# Mutating an antibody against the HTH CENPB-type domain of Tigger transposable element-derived protein 3

Our target is the HTH CENPB-type domain of human Tigger transposable element-derived protein 3.

Target sequence: ERKRKRESKYSGIDEALLCWYHIARAKAWDVTGPMLLHKAKELADIMGQDFVPSIGWLVRWKRRNNVGFGA

Starting antibody Fv, numbered sequentially along each chain: VH: QVQLVQSGAEVKKPGASVKVSCKAFGYTFTSHKIHWVRQAPGQGLEWVGWINPNSGDTNYAQKFQGRVTMTRDTSISTAYMELSRLRSDDTAVYYCARFESGQGALLIWGQGTMVTVSS VL: DIQMTQSPSSVSASVGDRVTIACRASESIAILLNWYQQRPGKAPQLLIYAASSLASGVPSRFSGSGSGTDFTLTINSLQPEDFATYYCQQSLMTPLTFGGGTKLEIK

Co-folded model of the target and the binder:
Amino acid sequence: ERKRKRESKYSGIDEALLCWYHIARAKAWDVTGPMLLHKAKELADIMGQDFVPSIGWLVRWKRRNNVGFGA
Amino acid sequence: QVQLVQSGAEVKKPGASVKVSCKAFGYTFTSHKIHWVRQAPGQGLEWVGWINPNSGDTNYAQKFQGRVTMTRDTSISTAYMELSRLRSDDTAVYYCARFESGQGALLIWGQGTMVTVSS
Amino acid sequence: DIQMTQSPSSVSASVGDRVTIACRASESIAILLNWYQQRPGKAPQLLIYAASSLASGVPSRFSGSGSGTDFTLTINSLQPEDFATYYCQQSLMTPLTFGGGTKLEIK
Repeated sequence: ERKRKRESKYSGIDEALLCWYHIARAKAWDVTGPMLLHKAKELADIMGQDFVPSIGWLVRWKRRNNVGFGA
Repeated sequence: QVQLVQSGAEVKKPGASVKVSCKAFGYTFTSHKIHWVRQAPGQGLEWVGWINPNSGDTNYAQKFQGRVTMTRDTSISTAYMELSRLRSDDTAVYYCARFESGQGALLIWGQGTMVTVSS
Repeated sequence: DIQMTQSPSSVSASVGDRVTIACRASESIAILLNWYQQRPGKAPQLLIYAASSLASGVPSRFSGSGSGTDFTLTINSLQPEDFATYYCQQSLMTPLTFGGGTKLEIK
């Protein structure tokens, strides 16, 4: 049962980063943790949010979105 | 006050190269990426690529890979785009624009440089 | 690459009218969508970024909405200076890609 949707709807950054990740993977990019953190910070700036993504946040983001799981 | 001023119109023959300049005023030139966007007569906008004036790093649309070279001279706050092996469908206005990372958008645009490729 | 499709390609309207312009992305781009206005012979100017945020100095009669793949630019109470071509552009990922444009003409 997929649960990515219901708990994180207020965080536009989560959704935008996942969109970016799927397209980057479709392009066969080797997406690293530092790339994800950098992109998340860019998205936060565009969305007007005072948010500095941490490694902990990234670990939870990956878990919420099944990034790296079975991939 | 912040502005980008581009070089003048060019007329070229097929097979030639063109180099368009984009001089920055009113801000620290190395603080923002410069993007290049072109527009054929009566057509829409097409992204060509960007240069980071601080590092010299570039990113080109695949369509232009191998034909475009973007460079800069930080001593005169100027970015350049060179397009080689010109063909008639390269006829377009070429714009430089400053990328605003806080908006994710192209806010400050040069006036455009018309490049005409004809036999 | 992310394709952007605009509709209509042109629209005729009168001063005072309300106009809507649609933009669709081939992949979800969340809210990373910009709108530009281009007057004949001029460089494009940013109107809206992040789907709905007005750029500085842009009149409130312009508004943007949408997320994911479907976006709309709305111009309320058209003014003479609004007759121009409008482009959407995704800002999620390079290569940056633009819609084909919508020319807004005076009746």

Every structure and every effect on binding that we discuss comes from computation, not from experiment.

## VH E100N, S101T and G102K

This design is slightly disfavored by the calculation relative to the start. VH T101 gains a backbone hydrogen bond to target I46, but VH N100 makes no steady contact, and VH K102, despite its complementary charge, only grazes target D45. These contacts don't explain the dip. We keep the starting design.

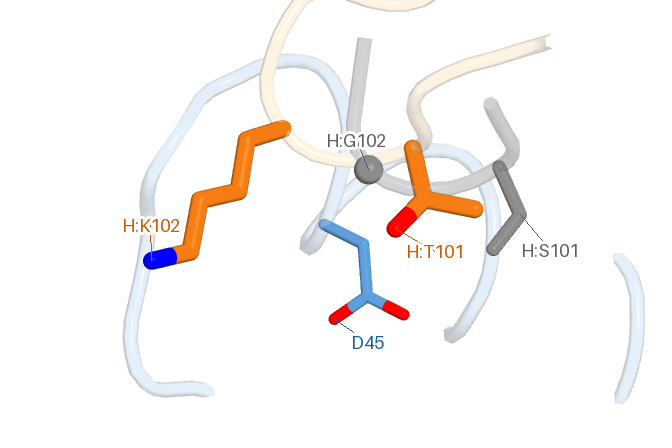
VH S101T and G102K near target D45, with old side chains gray, new ones orange and target residues blue. These views use one predicted model apiece and draw its polar contacts as dashes; the discussion ignores those that don't recur across predictions.

## VH S31D, G102S and L107P with VL S53T

The calculation disfavors this set. VH S102 brushes target D45 and I46, as the glycine does, and the other three positions make no lasting contact. A backbone hydrogen bond appears between VL T94 and target K27, so the contacts offer no clear cause.

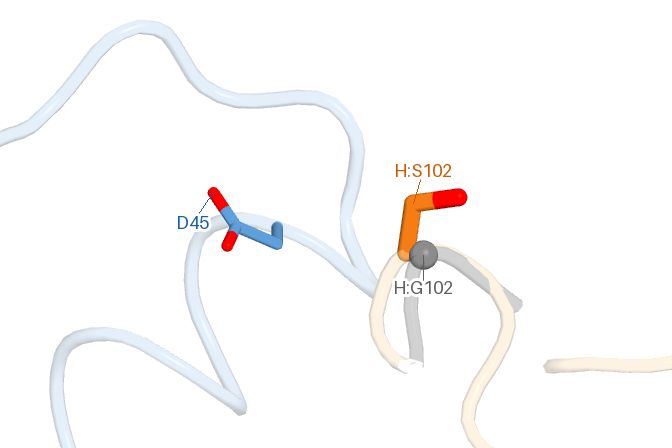
VH G102S beside target D45.

## VH F99W, S101T, Q103K and L107D

These mutations are also disfavored. VH T101 now rests against target E42, and VL T94 again bonds to target K27. VH K103 merely skims target I46, while VH W99 and D107 engage nothing steadily. Perhaps the added bulk and charge unsettle CDR-H3, but we cannot single out one mutation.

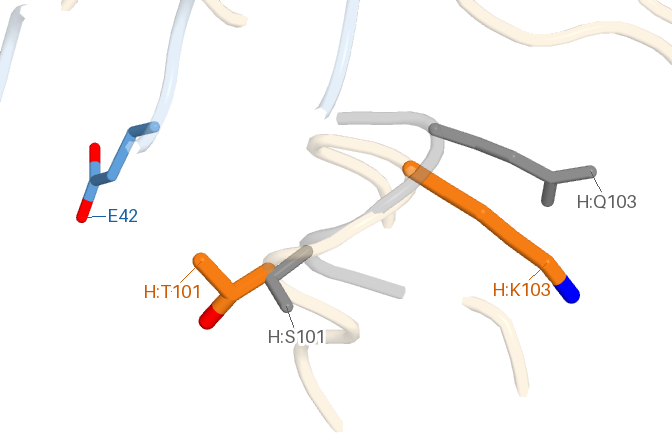
VH S101T and Q103K with target E42.

## VL S28V, A30L, I31Y and Y49V

Here the calculation strongly disfavors the design. The larger VL L30 spreads from target A16 onto E15 and C19 in the same helix. VL Y31 loosens the contact with target M47, VL V49 loses a faint touch on target I46, and VL V28 stays peripheral.

Elsewhere, VH gains contacts, including a salt bridge from VH K33 to target E42, while VL D1, I2 and L32 let go of target K27, I23 and L43, respectively. Extra bulk in CDR-L1 may be tilting the antibody.

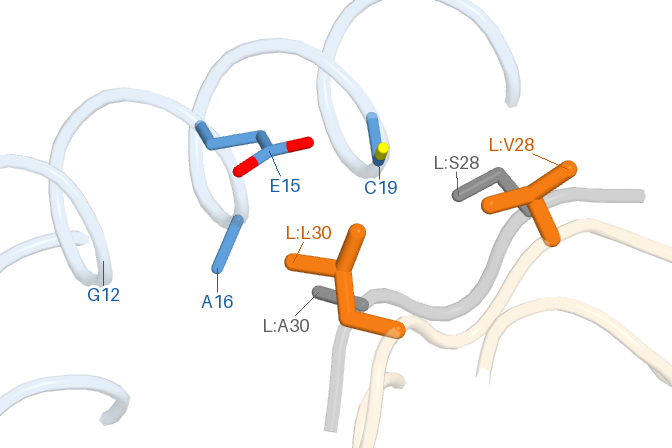
VL A30L and S28V with target G12, E15, A16 and C19.

## VH N52D, G102P and L107A with VL L54R

This combination is disfavored, leaving the start as the best design so far. VH P102 remains at the fringe of target D45 and I46, and the other mutated positions have no stable partner. VL M93 loses target W29, a possible indirect cost.

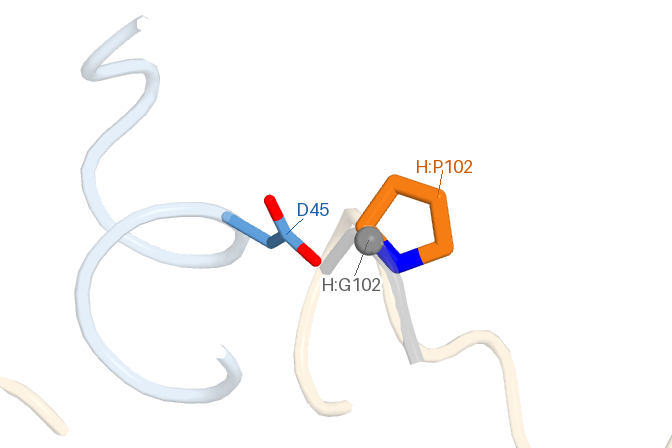
VH G102P beside target D45.

## VH S101T with VL L32P and S91L

The calculation favors this design, and we carry all three mutations forward. Where serine makes no steady contact, VL L91 sits against target I46. Proline at VL 32 trades target L43 and I46 for M47, and VH T101 settles onto target D45. VL A30 and L92 add target E15 and A16, respectively, although the salt bridge from VL D1 to target K27 disappears.

Target L43, I46 and M47 form a hydrophobic patch on one helix, which plausibly suits leucine better than a small polar serine. Still, the credit belongs to the group.

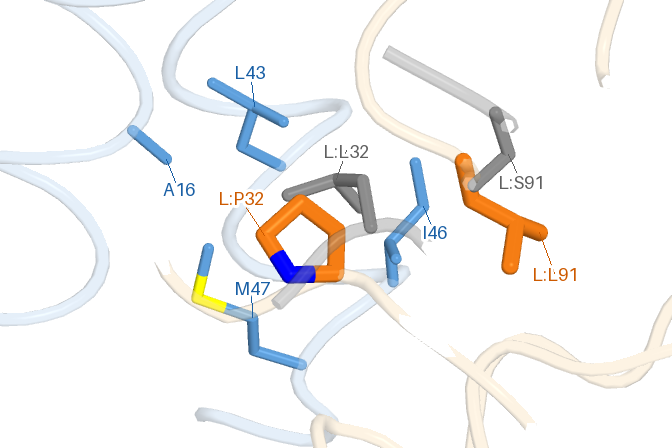
VL L32P and S91L with target A16, L43, I46 and M47.

## VH G104Y with VL E27Y, S28L and I31H

Against the new best design so far, this one is strongly disfavored. VH Y104 lies across target D45 through G48 and hydrogen-bonds to the D45 backbone. VL Y27 keeps target I23, VL L28 remains marginal, and VL H31 picks up target M47 as VL P32 loses it. Displacing the proline may hurt. Notice that a large new contact doesn't guarantee better predicted binding.

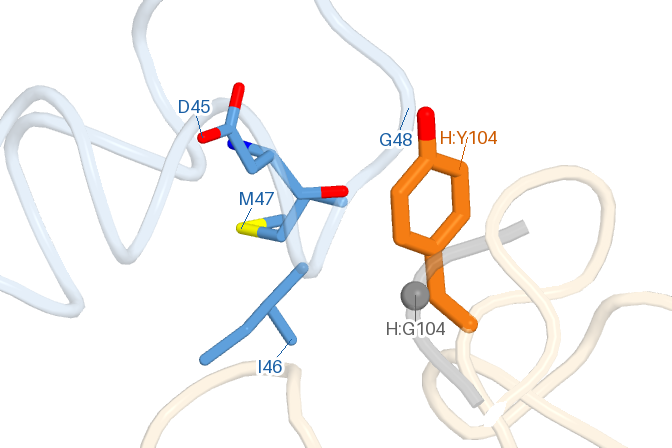
VH G104Y with target D45, I46, M47 and G48.

## VH G102K and Q103G with VL I31L and L96F

This set is favored by the calculation, so all four mutations stay. None makes a firm contact itself: VH G103 and VL L31 only brush the target, and VH K102 and VL F96 have no steady partner. Instead, VH G104 gains a backbone hydrogen bond to target D45, and VL A50 meets target M47. The benefit may be indirect, perhaps through a better fit of the loops.

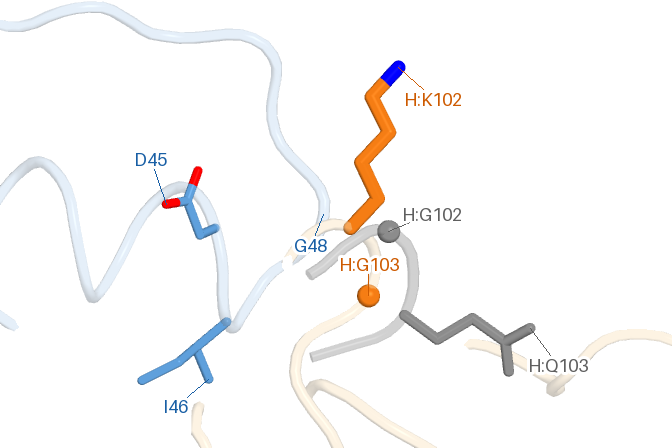
VH Q103G and G102K with target D45, I46 and G48.

## VH E100N

On its own, VH E100N is favored and joins the best design so far. The glutamate has no steady contact, whereas asparagine lightly touches target D45. VH T101 regains its packing there, while VH G104 loses its hydrogen bond.

Removing a negative charge near an aspartate may help in this particular loop. The same mutation appears in our slightly disfavored first design, so its surroundings seem to matter.

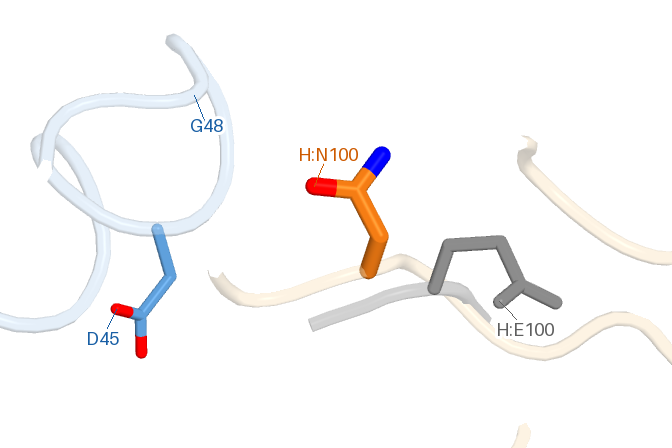
VH E100N near target D45 and G48.

## VH N100Q and K102G with VL P32L

The calculation is essentially indifferent, and we keep none of these. VH Q100 leans on target I46 and bonds to its backbone, and VH G102 makes a backbone hydrogen bond to target D45. Leucine at VL 32 retains target L43 and M47 but exchanges A16 for I46. The added bonds bring no net gain.

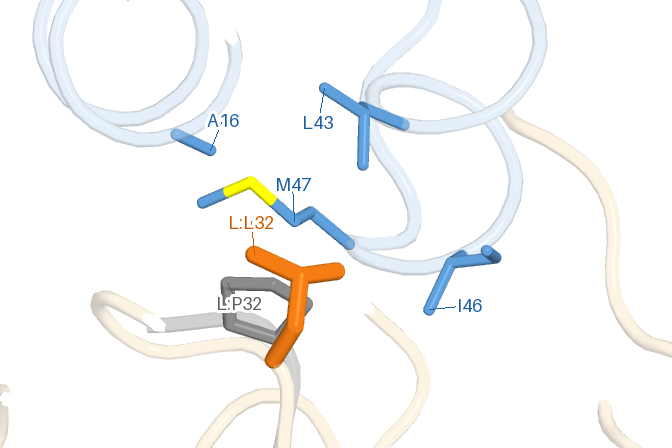
VL P32L with target A16, L43, I46 and M47.

## VL A30V

VL A30V is disfavored by the calculation. Valine keeps target E15 and A16 and adds C19, but VL P32 loses target A16. We can infer that space against this helix is tight, with a larger side chain pushing the loop away. That also fits the strongly disfavored design containing VL A30L.

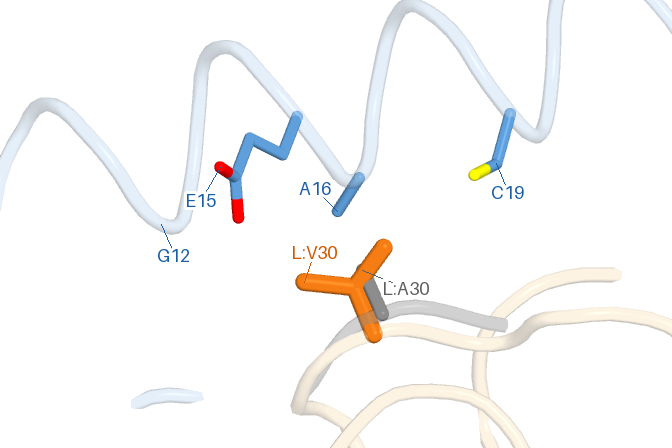
VL A30V with target G12, E15, A16 and C19.

## VH W50N and G104Y with VL L31V and Y49N

This design comes out about level, and we set it aside. VL V31 closes on target G12, and VL N49 keeps target M47 while bonding to the I46 backbone, as VH N100 now does too. VH N50 loses a faint touch on target E42, and VH Y104 grazes target G48.

Meanwhile, VH T101, VL P32 and VL M93 lose target D45, M47 and A24, respectively, and VH K102 approaches the like-charged target K41. Gains and losses may cancel.

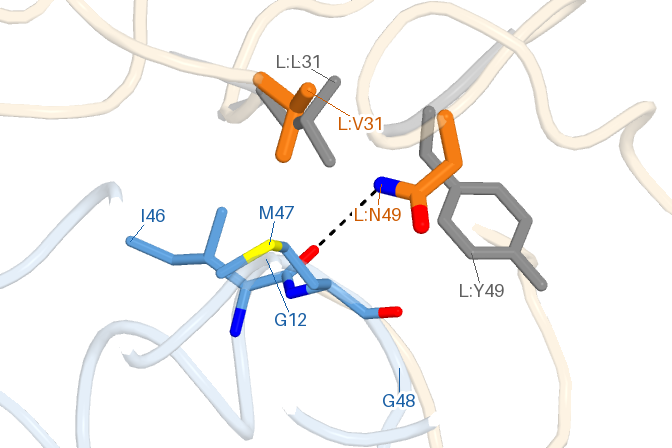
VL Y49N and L31V with target G12, I46, M47 and G48.

## VH N100Q and T101I with VL P32L

The calculation neither favors nor disfavors this trio, so it is not adopted. VH Q100 hydrogen-bonds to target D45, VH I101 makes backbone bonds with target D45 and G48, and VL L32 adds target I46 to proline's contacts. These richer contacts don't explain the tie.

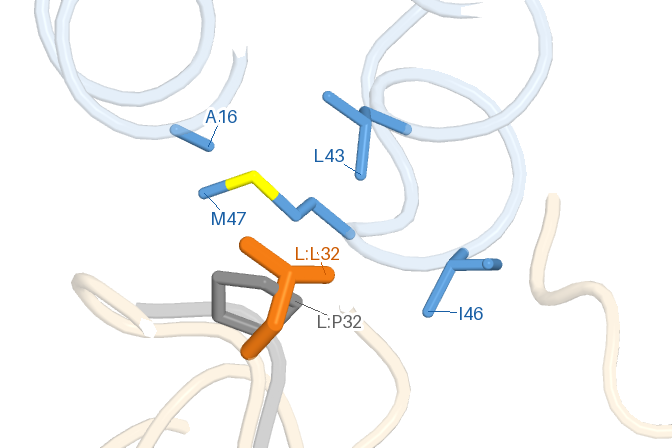
VL P32L against target A16, L43, I46 and M47.

## VL M93I

The calculation disfavors VL M93I. Methionine spans target W20, I23, A24 and W29, whereas isoleucine holds only the first two. The shorter, branched side chain probably cannot reach across this hydrophobic surface.

Other contacts shift as well. VH N100 gains target I46 and VH K102 nears target K41, while VH T101, VL E27 and VL P32 lose target D45, I23 and L43, respectively. We keep methionine.

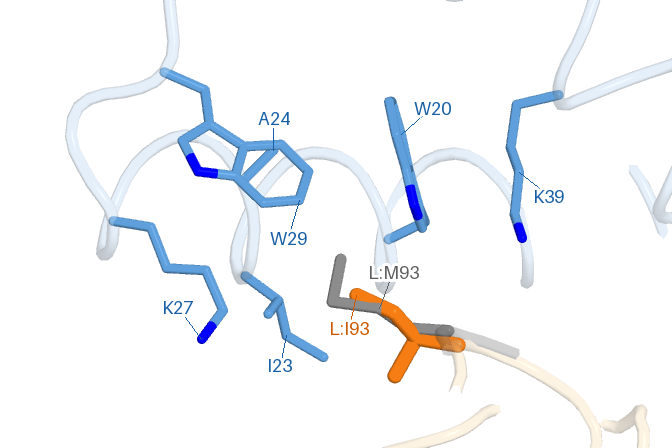
VL M93I with target W20, I23, A24, K27, W29 and K39.

## VH N100E and K102G with VL P32L

We see no real change, and the best design so far stands. VH E100 skims target D45, VH G102 has no steady contact, and VL L32 swaps target A16 for I46. VH T101 replaces its packing with hydrogen bonds to the backbone of target D45 and I46, which might offset the returning negative charge.

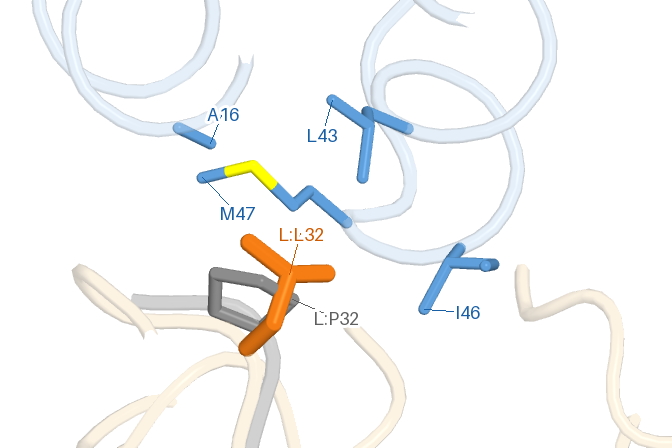
VL P32L beside target A16, L43, I46 and M47.

## VH E100N, S101T, G102K and Q103G with VL I31L, L32P, S91L and L96F

Together, these retained mutations give our overall best design. The calculation strongly favors it over the start, and its interface is predicted with confidence.

Its sequence: VH: QVQLVQSGAEVKKPGASVKVSCKAFGYTFTSHKIHWVRQAPGQGLEWVGWINPNSGDTNYAQKFQGRVTMTRDTSISTAYMELSRLRSDDTAVYYCARFNTKGGALLIWGQGTMVTVSS VL: DIQMTQSPSSVSASVGDRVTIACRASESIALPLNWYQQRPGKAPQLLIYAASSLASGVPSRFSGSGSGTDFTLTINSLQPEDFATYYCQQLLMTPFTFGGGTKLEIK

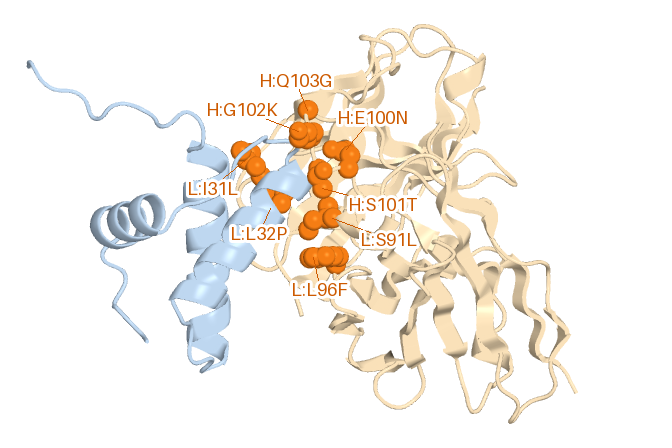
The whole final complex, with the target pale blue, the binder pale orange and side chains that differ from the start as orange spheres.

So what does this target want? The predictions favor a largely hydrophobic interface carried by VL. They prefer a small alanine at VL 30 against target E15 and A16, and a long, flexible methionine at VL 93 across target W20, I23, A24 and W29. VL L92, which is never varied, covers target A16, C19 and W20 and makes a backbone hydrogen bond to target K39.

On the target's other hydrophobic patch, VL L91 meets I46, VL Y49 and A50 meet M47, and nonpolar VL 32 covers L43 and M47. Leucine ties with proline there, though only alongside VH mutations. At the acidic edge, VH K33 pairs with target E42, VH T101 rests on target D45, and neutral VH N100 is favored over glutamate when changed alone.

The predictions argue against enlarging VL 30, putting a branched isoleucine at VL 93, or assuming that extra CDR-H3 contacts make a better design.